The target was a DUF1801 domain-containing protein from Kordiimonas: MTIKPETVSAIMPAGFSTAVDKFLAALTHPRMADINVVRQPILAAHEELTEQVKWNAPSFCIDGDDRITMRLQPKAQVQVILHCGARAKTREGFSFDDPDRLARWIKPDRGVVDFRDQEDIATKQNAFACLVRRWAIATR

The starting design was a 94-residue minibinder: SNLSEEEIKKIKEMSQRLFGEGDNGLEFLSEQVADFLKESEDEEKKKEVVKQFKEAEKMKKKVKKLLKNFDFEKFFKEIKELYEKIEKVQKMMQ

Co-folded model of the target and the binder:
């Protein structure tokens, strides 16, 4: 009753979460720089996105429900999962255009973007920033 | 009802996540396990990961029975344990 965590959250603008920063600092991963480079455009994709630790990875949520989640296992994998969280959009006639075929689509509302190395990140970065922005808007 | 509106909402959300058509922890985990089995050369670890994943599948069935029987106190306990197991399996694949 005497503590209001939401008040602290309102003072600190949306952006990098202390919890996710601590999670990444403790994570043993050979591509930490790559993880943080990929993380940046996701956080910038929409003002309503908040960053949390879910699924043993950074997860980006709207109203507490996942929309974008990094997949950092196994080994040196750096992937980004585009998804709709608790409720599938496919029952609602959802469609989403990926003209650059940047993601592998497992379902119409679940896609996987893979980043093989730094050169791959640089090649995909502008298209990826656009893709995640469009995804956040389309799934809000 | 003996349950608050907040508890009812939480039950609906967790049930939809686990048993609905949306993303659930076991579908998400199964994709990671499949990738791990393709990428890893550690055969003993592969066996242990598969064993733990199968245990998570059994826990899901137990959680489903608890929900069907309206045993919400055990449901909350067991579903929390299931999500902790999912996270443990993910950490094994790091």
């Amino acid at each position: 009753m005497t503590i209001k965590p939401e008040t602290v959250s309102a003072i600190m603008p949306a952006g990098f979460s202390t919890a996710v920063d601590k999670f990444l600092a403790a994570l043993t991963h050979p591509r930490m720089a790559d993880i943080n480079v990929v993380r940046q455009p996701i956080l910038a994709a929409h003002e309503e996105l908040t960053e949390q630790v879910k699924w043993n990875a950074p997860s980006f949520c709207i109203d507490g429900d996942d929309r974008i989640t990094m997949r950092l296992q196994p080994k040196a994998q750096v992937q980004v999962i585009l998804h709709c969280g608790a409720r599938a959009k496919t029952r609602e006639g959802f469609s989403f255009d990926d003209p650059d075929r940047l993601a592998r689509w497992i379902k119409p509302d679940r896609g996987v973007v893979d980043f093989r190395d730094q050169e791959d990140i640089a090649t995909k970065q502008n298209a990826f920033a656009c893709l995640v922005r469009r995804w956040a808007i389309a799934t809000r | 009802s003996n349950l608050s509106e907040e508890e009812i909402k939480k039950i609906k959300e967790m049930s939809q996540r686990l048993f609905g058509e949306g993303d659930n922890g076991l579908e998400f985990l199964s994709e990671q396990v499949a990738d791990f089995l393709k990428e890893s050369e550690d055969e003993e670890k592969k066996k242990e990961v598969v064993k733990q994943f199968k245990e998570a599948e059994k826990m899901k069935k137990k959680v489903k029975k608890l929900l069907k029987n309206f045993d919400f106190e055990k449901f909350f306990k067991e579903i929390k344990e299931l999500y902790e197991k999912i996270e443990k399996v993910q950490k094994m694949m790091q």

Every structure here was modeled, and every verdict on binding is a prediction drawn from a modeled interface, not a measurement.

We began with N24→Q, and the predicted interaction with the target benefited greatly. The starting design had no reliable docking position, whereas this one settled with Q24, on its first helix, against target G85 and A86. One extra methylene probably let the amide reach that loop. This became the current lead.

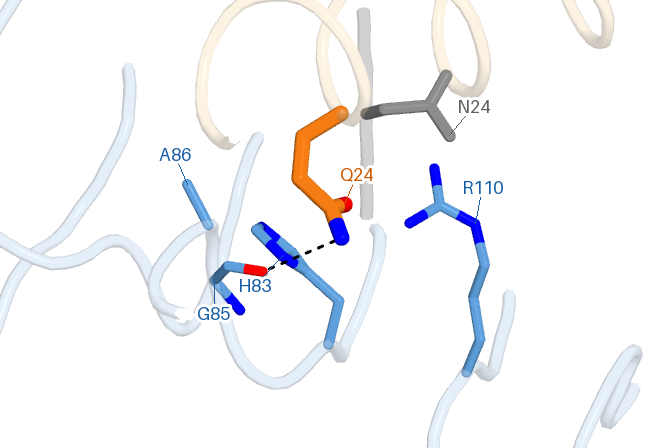
N24→Q near target H83, G85 and A86, with the old side chain gray, the new one orange and target residues blue. In every panel, a dashed line is a polar contact in that particular model; some don't hold up in repeat predictions, and the text doesn't count them.

The G22→I form was predicted to grip about as tightly as the current lead. Glycine and isoleucine alike only grazed target W55, while nearby contacts shifted with no net benefit. We kept the glycine.

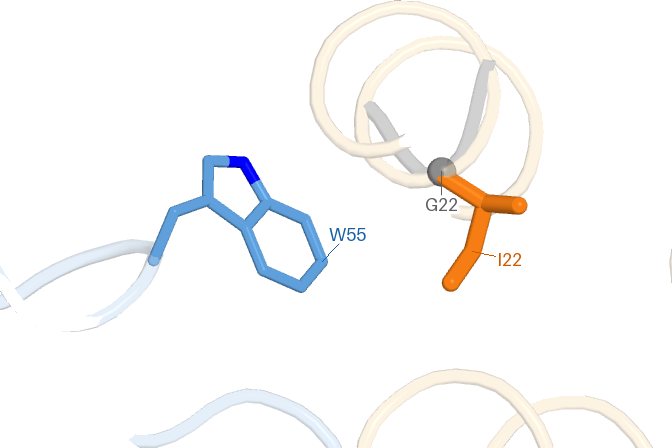
G22→I beside target W55, with the old binder overlaid on the new pose.

With E81→K, modeled binding again paralleled the current lead. Neither side chain, on the third helix, made lasting contact with the target, which likely explains why reversing the charge mattered so little. E81 stayed.

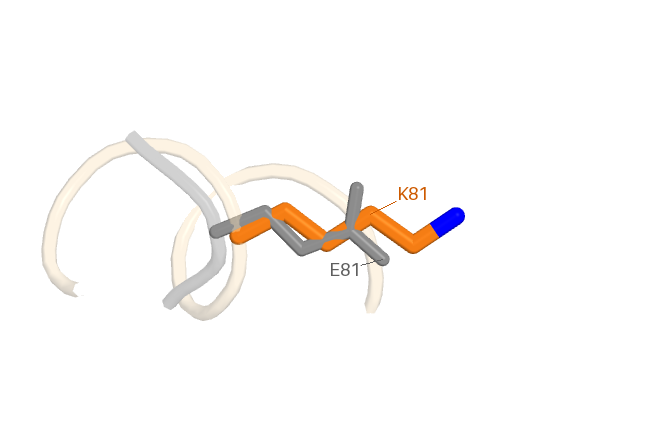
E81→K, with no target residue close enough to draw.

Next came F28→A, and predicted affinity fell sharply. The phenylalanine had rested against target T69 and R71, and with alanine the model could no longer place the binder reliably. A methyl group was presumably too short to reach those strand residues.

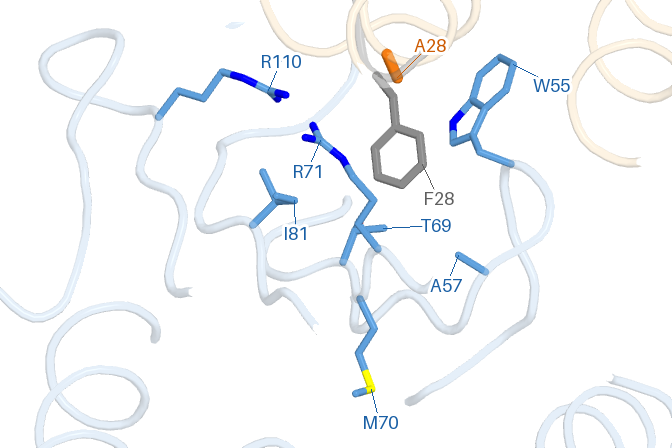
F28→A facing target T69, R71 and I81.

With D35→E + M93→I, the modeled interaction suffered badly, and no dependable pose remained. Binder D35 had leaned on target P74, while M93, on the third helix, had brushed P74 and K75. A longer acid or a branched side chain might have fitted that loop poorly, but we could not tell which mattered.

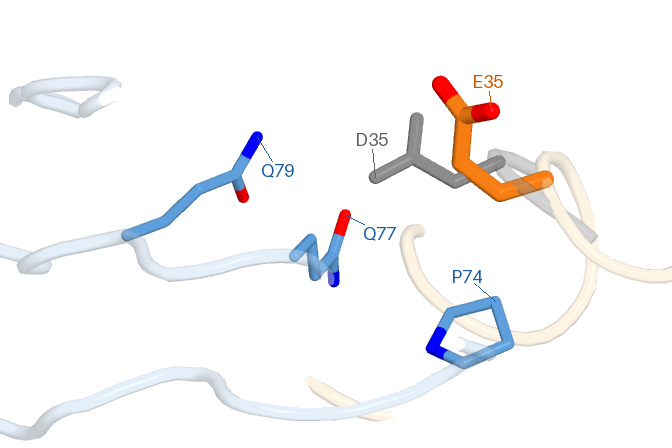
D35→E near target P74, Q77 and Q79.

The R17→E form was expected to hold the target far less tightly. Binder R17 had sat near target R87, positive beside positive, so you might think an acid would help. Yet the model lost its pose, and the contacts did not explain why.

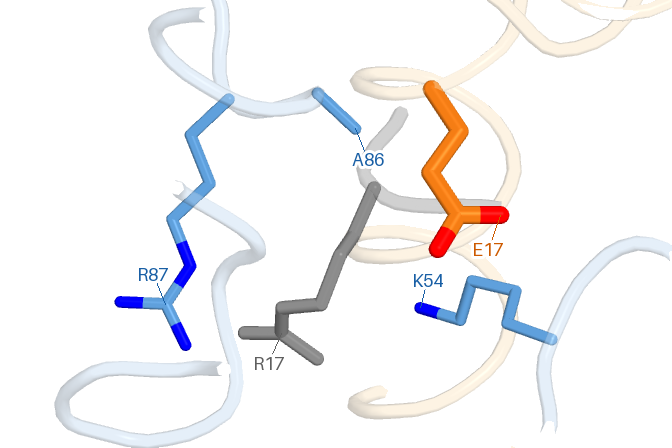
R17→E near target K54 and R87, with the variant overlaid on the earlier pose.

In the next step, E31→M + Y83→S, predicted binding fell far short of the current lead. Binder E31 had formed salt bridges with target R71 and R110, and binder Y83 had lain against target W55. Methionine has no charge and serine little surface, so either could have caused the uncertain docking.

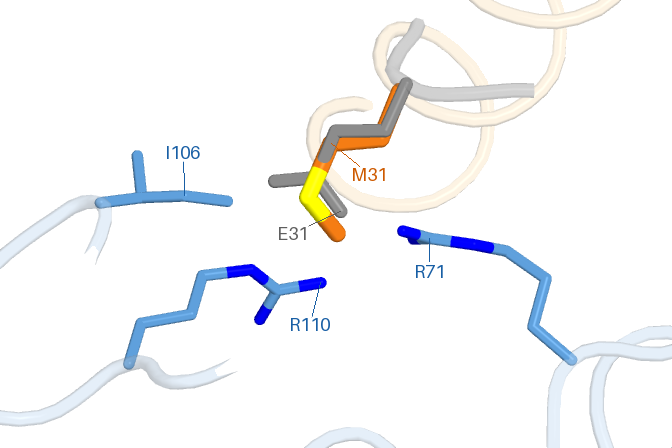
E31→M near target R71 and R110, with the variant overlaid on the earlier pose.

For Q24→E, computed affinity dropped steeply, and no convincing pose emerged. Glutamate has the reach of glutamine, so length alone was not enough. The spot beside target G85 and A86 seemed to prefer a neutral amide.

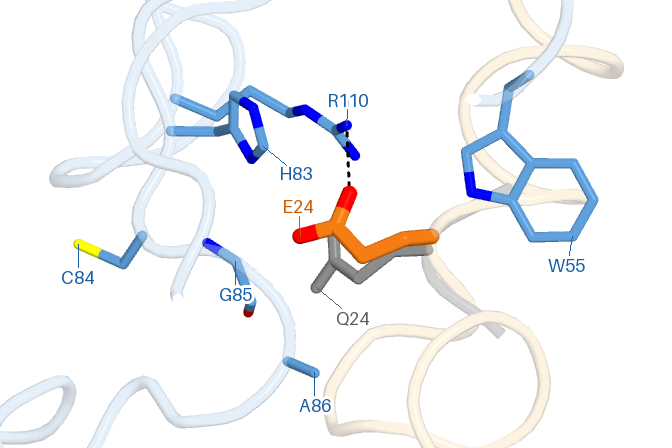
Q24→E beside target W55, G85 and A86.

Then came D23→R + V33→S, and the predicted interaction clearly benefited. Binder D23 had made no lasting contact, but the long arginine hydrogen-bonded to the backbone of target A86. Position 33 stayed off the target before and after. Meanwhile, binder F28 gained packing against target I81 and R110, and binder D35 a hydrogen bond to target Q77. Arginine was the likelier contributor, though it was never tried alone. Both mutations entered the current lead.

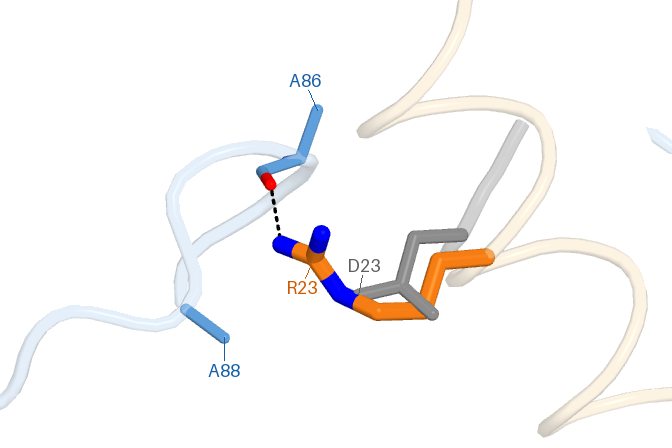
D23→R beside target A86 and A88.

The E27→W + M93→D form was predicted to grip far more weakly and could not be placed with confidence. Tryptophan could not replace the salt bridges from binder E27 to target K107 and R110. Binder M93 had by now rested on target P74, sharing a backbone hydrogen bond with K75, and aspartate offered less nonpolar surface there. Either could have been responsible.

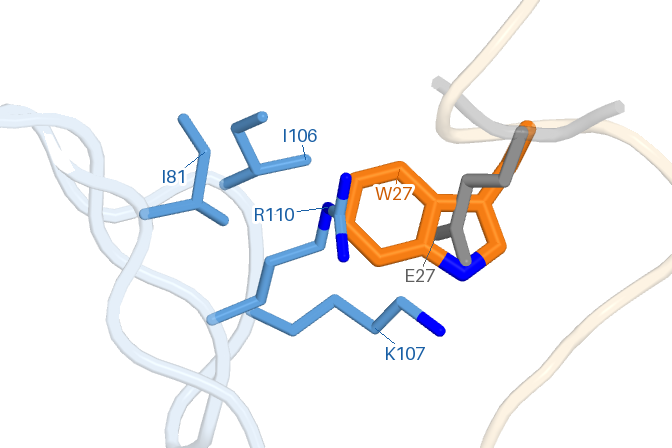
E27→W near target K107 and R110, with the variant overlaid on the earlier pose.

With F28→D + Q32→W, modeled binding badly underperformed the current lead, and docking became unreliable. Binder F28 had covered target T69, R71, I81 and R110, while Q32 had touched target R71 and hydrogen-bonded to the backbone and side chain of Q73. Aspartate may have been too short, or tryptophan too bulky.

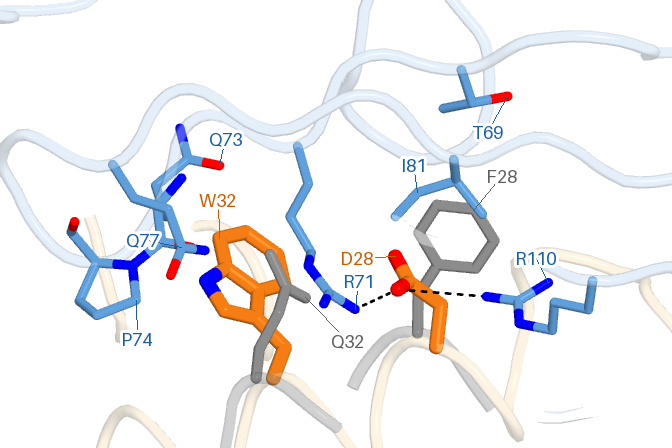
F28→D + Q32→W near target R71, Q73, I81 and R110.

We then came to Q24→N, and predicted affinity decreased greatly. In the current lead, Q24 hydrogen-bonded to target W55. Restoring the original asparagine left no trustworthy pose, suggesting once more that the amide needed its full reach.

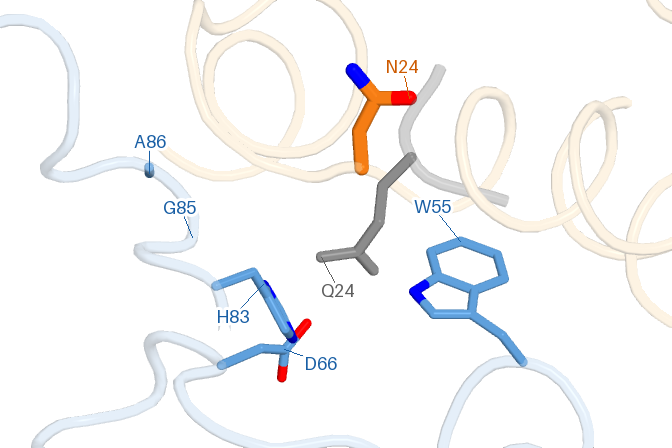
Q24→N near target W55, H83 and G85.

With F36→M + E87→N, the computed interaction suffered, though a pose survived. Methionine gave up the contact of binder F36 with target P74. On the third helix, E87 had pressed against target W55 and made a backbone hydrogen bond to N56, whereas asparagine only skimmed W55. Binder Q32 also lost its bonds to target Q73, and new packing on target V8 and I11 apparently did not compensate.

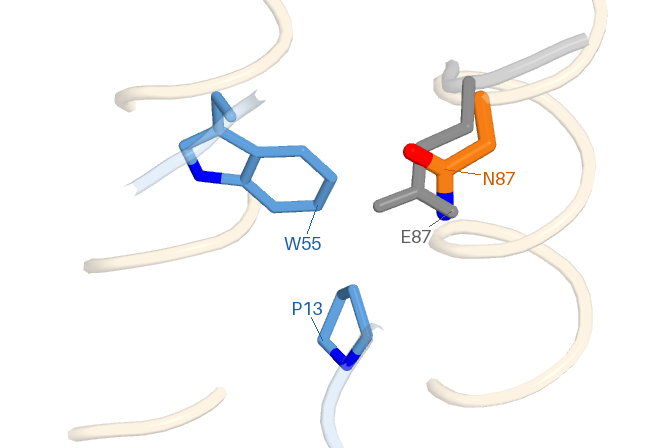
E87→N near target P13 and W55, with the old binder overlaid on the new pose.

The D35→Q form was predicted to hold on much less tightly. Like aspartate, glutamine touched target P74 and hydrogen-bonded to Q77. But binder E31 and Q32 lost their packing against target R71, and Q32 its bond to the target Q73 backbone. Perhaps the longer side chain displaced its neighbors.

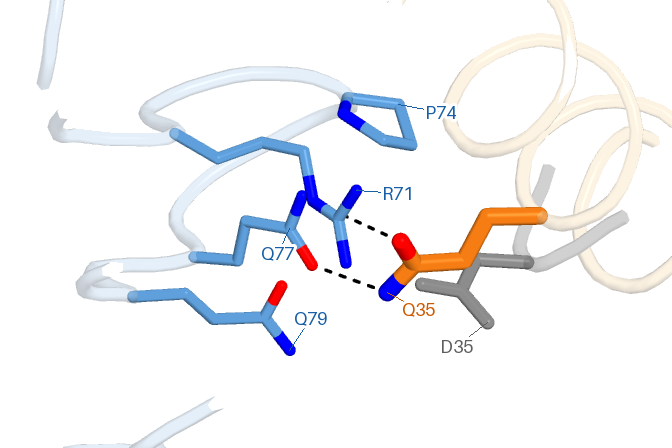
D35→Q among target R71, P74 and Q77.

For G25→A, expected binding trailed the current lead by a wide margin. Glycine had hardly met target W55, and now alanine packed against it, as did binder Q24 and F28. But binder Q32 lost its hold on target R71 and Q73. The added methyl may have tilted the helix, a reminder that a new contact can cost others.

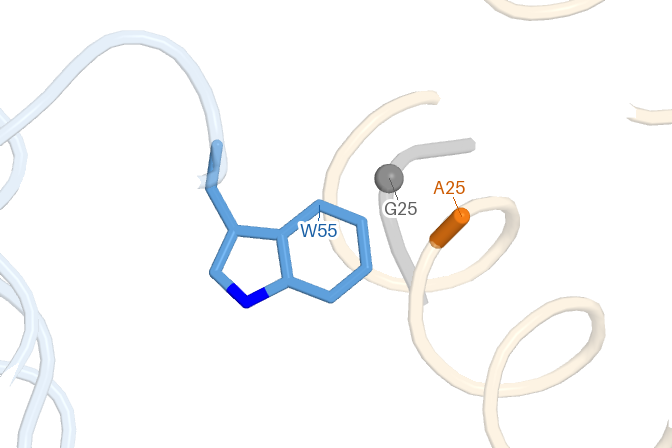
G25→A beside target W55.

With Q24→D, predicted affinity went far down. The hydrogen bond to target W55 disappeared along with any reliable pose. Aspartate is both shorter than glutamine and charged, combining two features this position had seemed to reject.

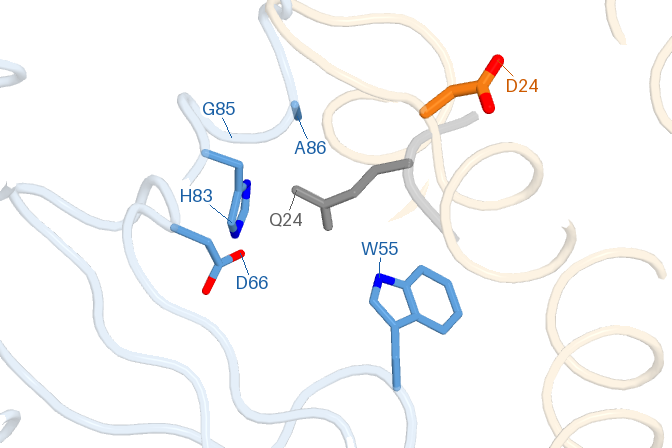
Q24→D near target W55 and H83, with the variant overlaid on the earlier pose.

With E31→R + Q32→F, the modeled interaction suffered severely, and the binder found no clear seat. Arginine replaced the acid that had bridged target R71 and R110, presumably inviting repulsion. Phenylalanine could not supply glutamine's hydrogen bonds to target Q73, so the two effects were inseparable.

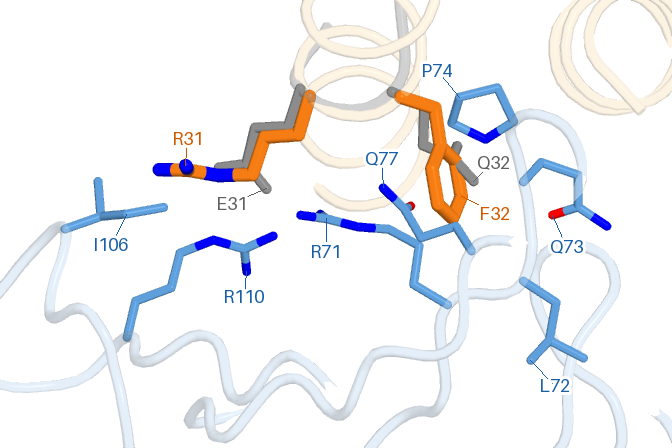
E31→R + Q32→F near target R71, Q73 and R110, with the variant overlaid on the earlier pose.

The F28→Q + Y83→K form was predicted to grip more tightly than the current lead. Glutamine gave up much of the ring's packing, but stayed against target R71 and hydrogen-bonded to both R71 and R110. Lysine lay on target W55 as tyrosine had, probably through its long hydrocarbon stem. Binder R17 gained a bond to the target G64 backbone, while E31 lost its packing on target R71. Neither position seemed to need an aromatic ring, though we could not divide the credit. Both mutations were kept.

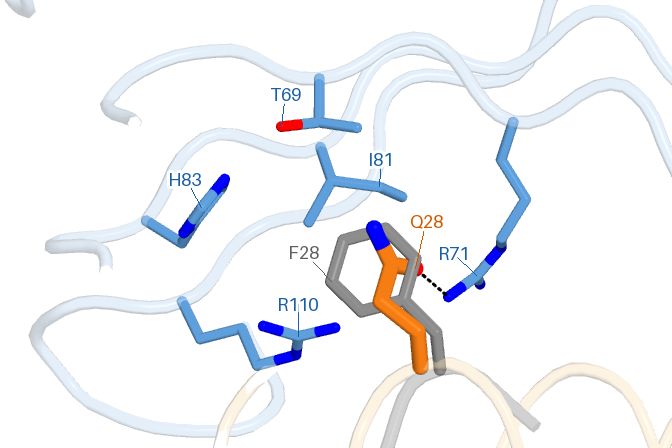
F28→Q near target T69, R71 and R110.

That gave the best design overall, carrying N24→Q + D23→R + V33→S + F28→Q + Y83→K, with a confidently modeled interface and far stronger predicted binding than the start: SNLSEEEIKKIKEMSQRLFGEGRQGLEQLSEQSADFLKESEDEEKKKEVVKQFKEAEKMKKKVKKLLKNFDFEKFFKEIKELKEKIEKVQKMMQ

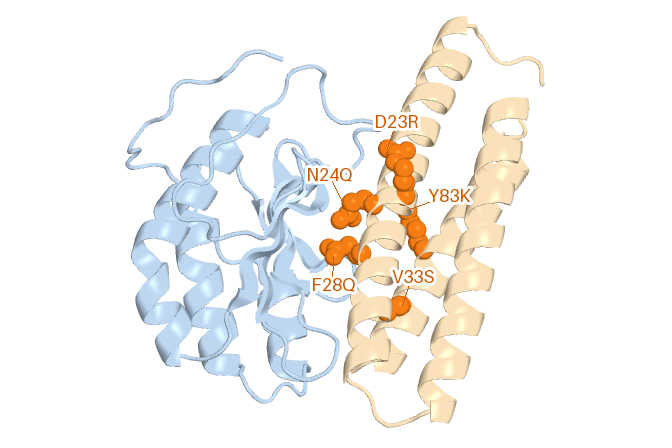
The final complex, with the target pale blue, the binder pale orange and side chains that differ from the start shown as orange spheres.

So what did this target want? On the binder's first helix, the predictions favored glutamine at 24, beside target W55, H83 and G85, and short aspartate at 35, by target P74 and Q77. Mostly on the evidence of paired mutations, they also favored glutamates at 27 and 31 and glutamine at 28 against the basic patch of target R71, K107 and R110, with Q32 bonding to target Q73. Binder arginines at 17 and 23 reached the backbone of target loops. Binder K83, I86, E87 and Q90 offered long or nonpolar side chains to target W55, while binder F36 and M93 covered target P74.

The predictions argued against asparagine or an acid at binder position 24, an acid at 17, alanine at 25 or 28, and glutamine at 35. More tentatively, they discouraged giving up the acids that faced the basic patch or putting an aromatic ring at 32.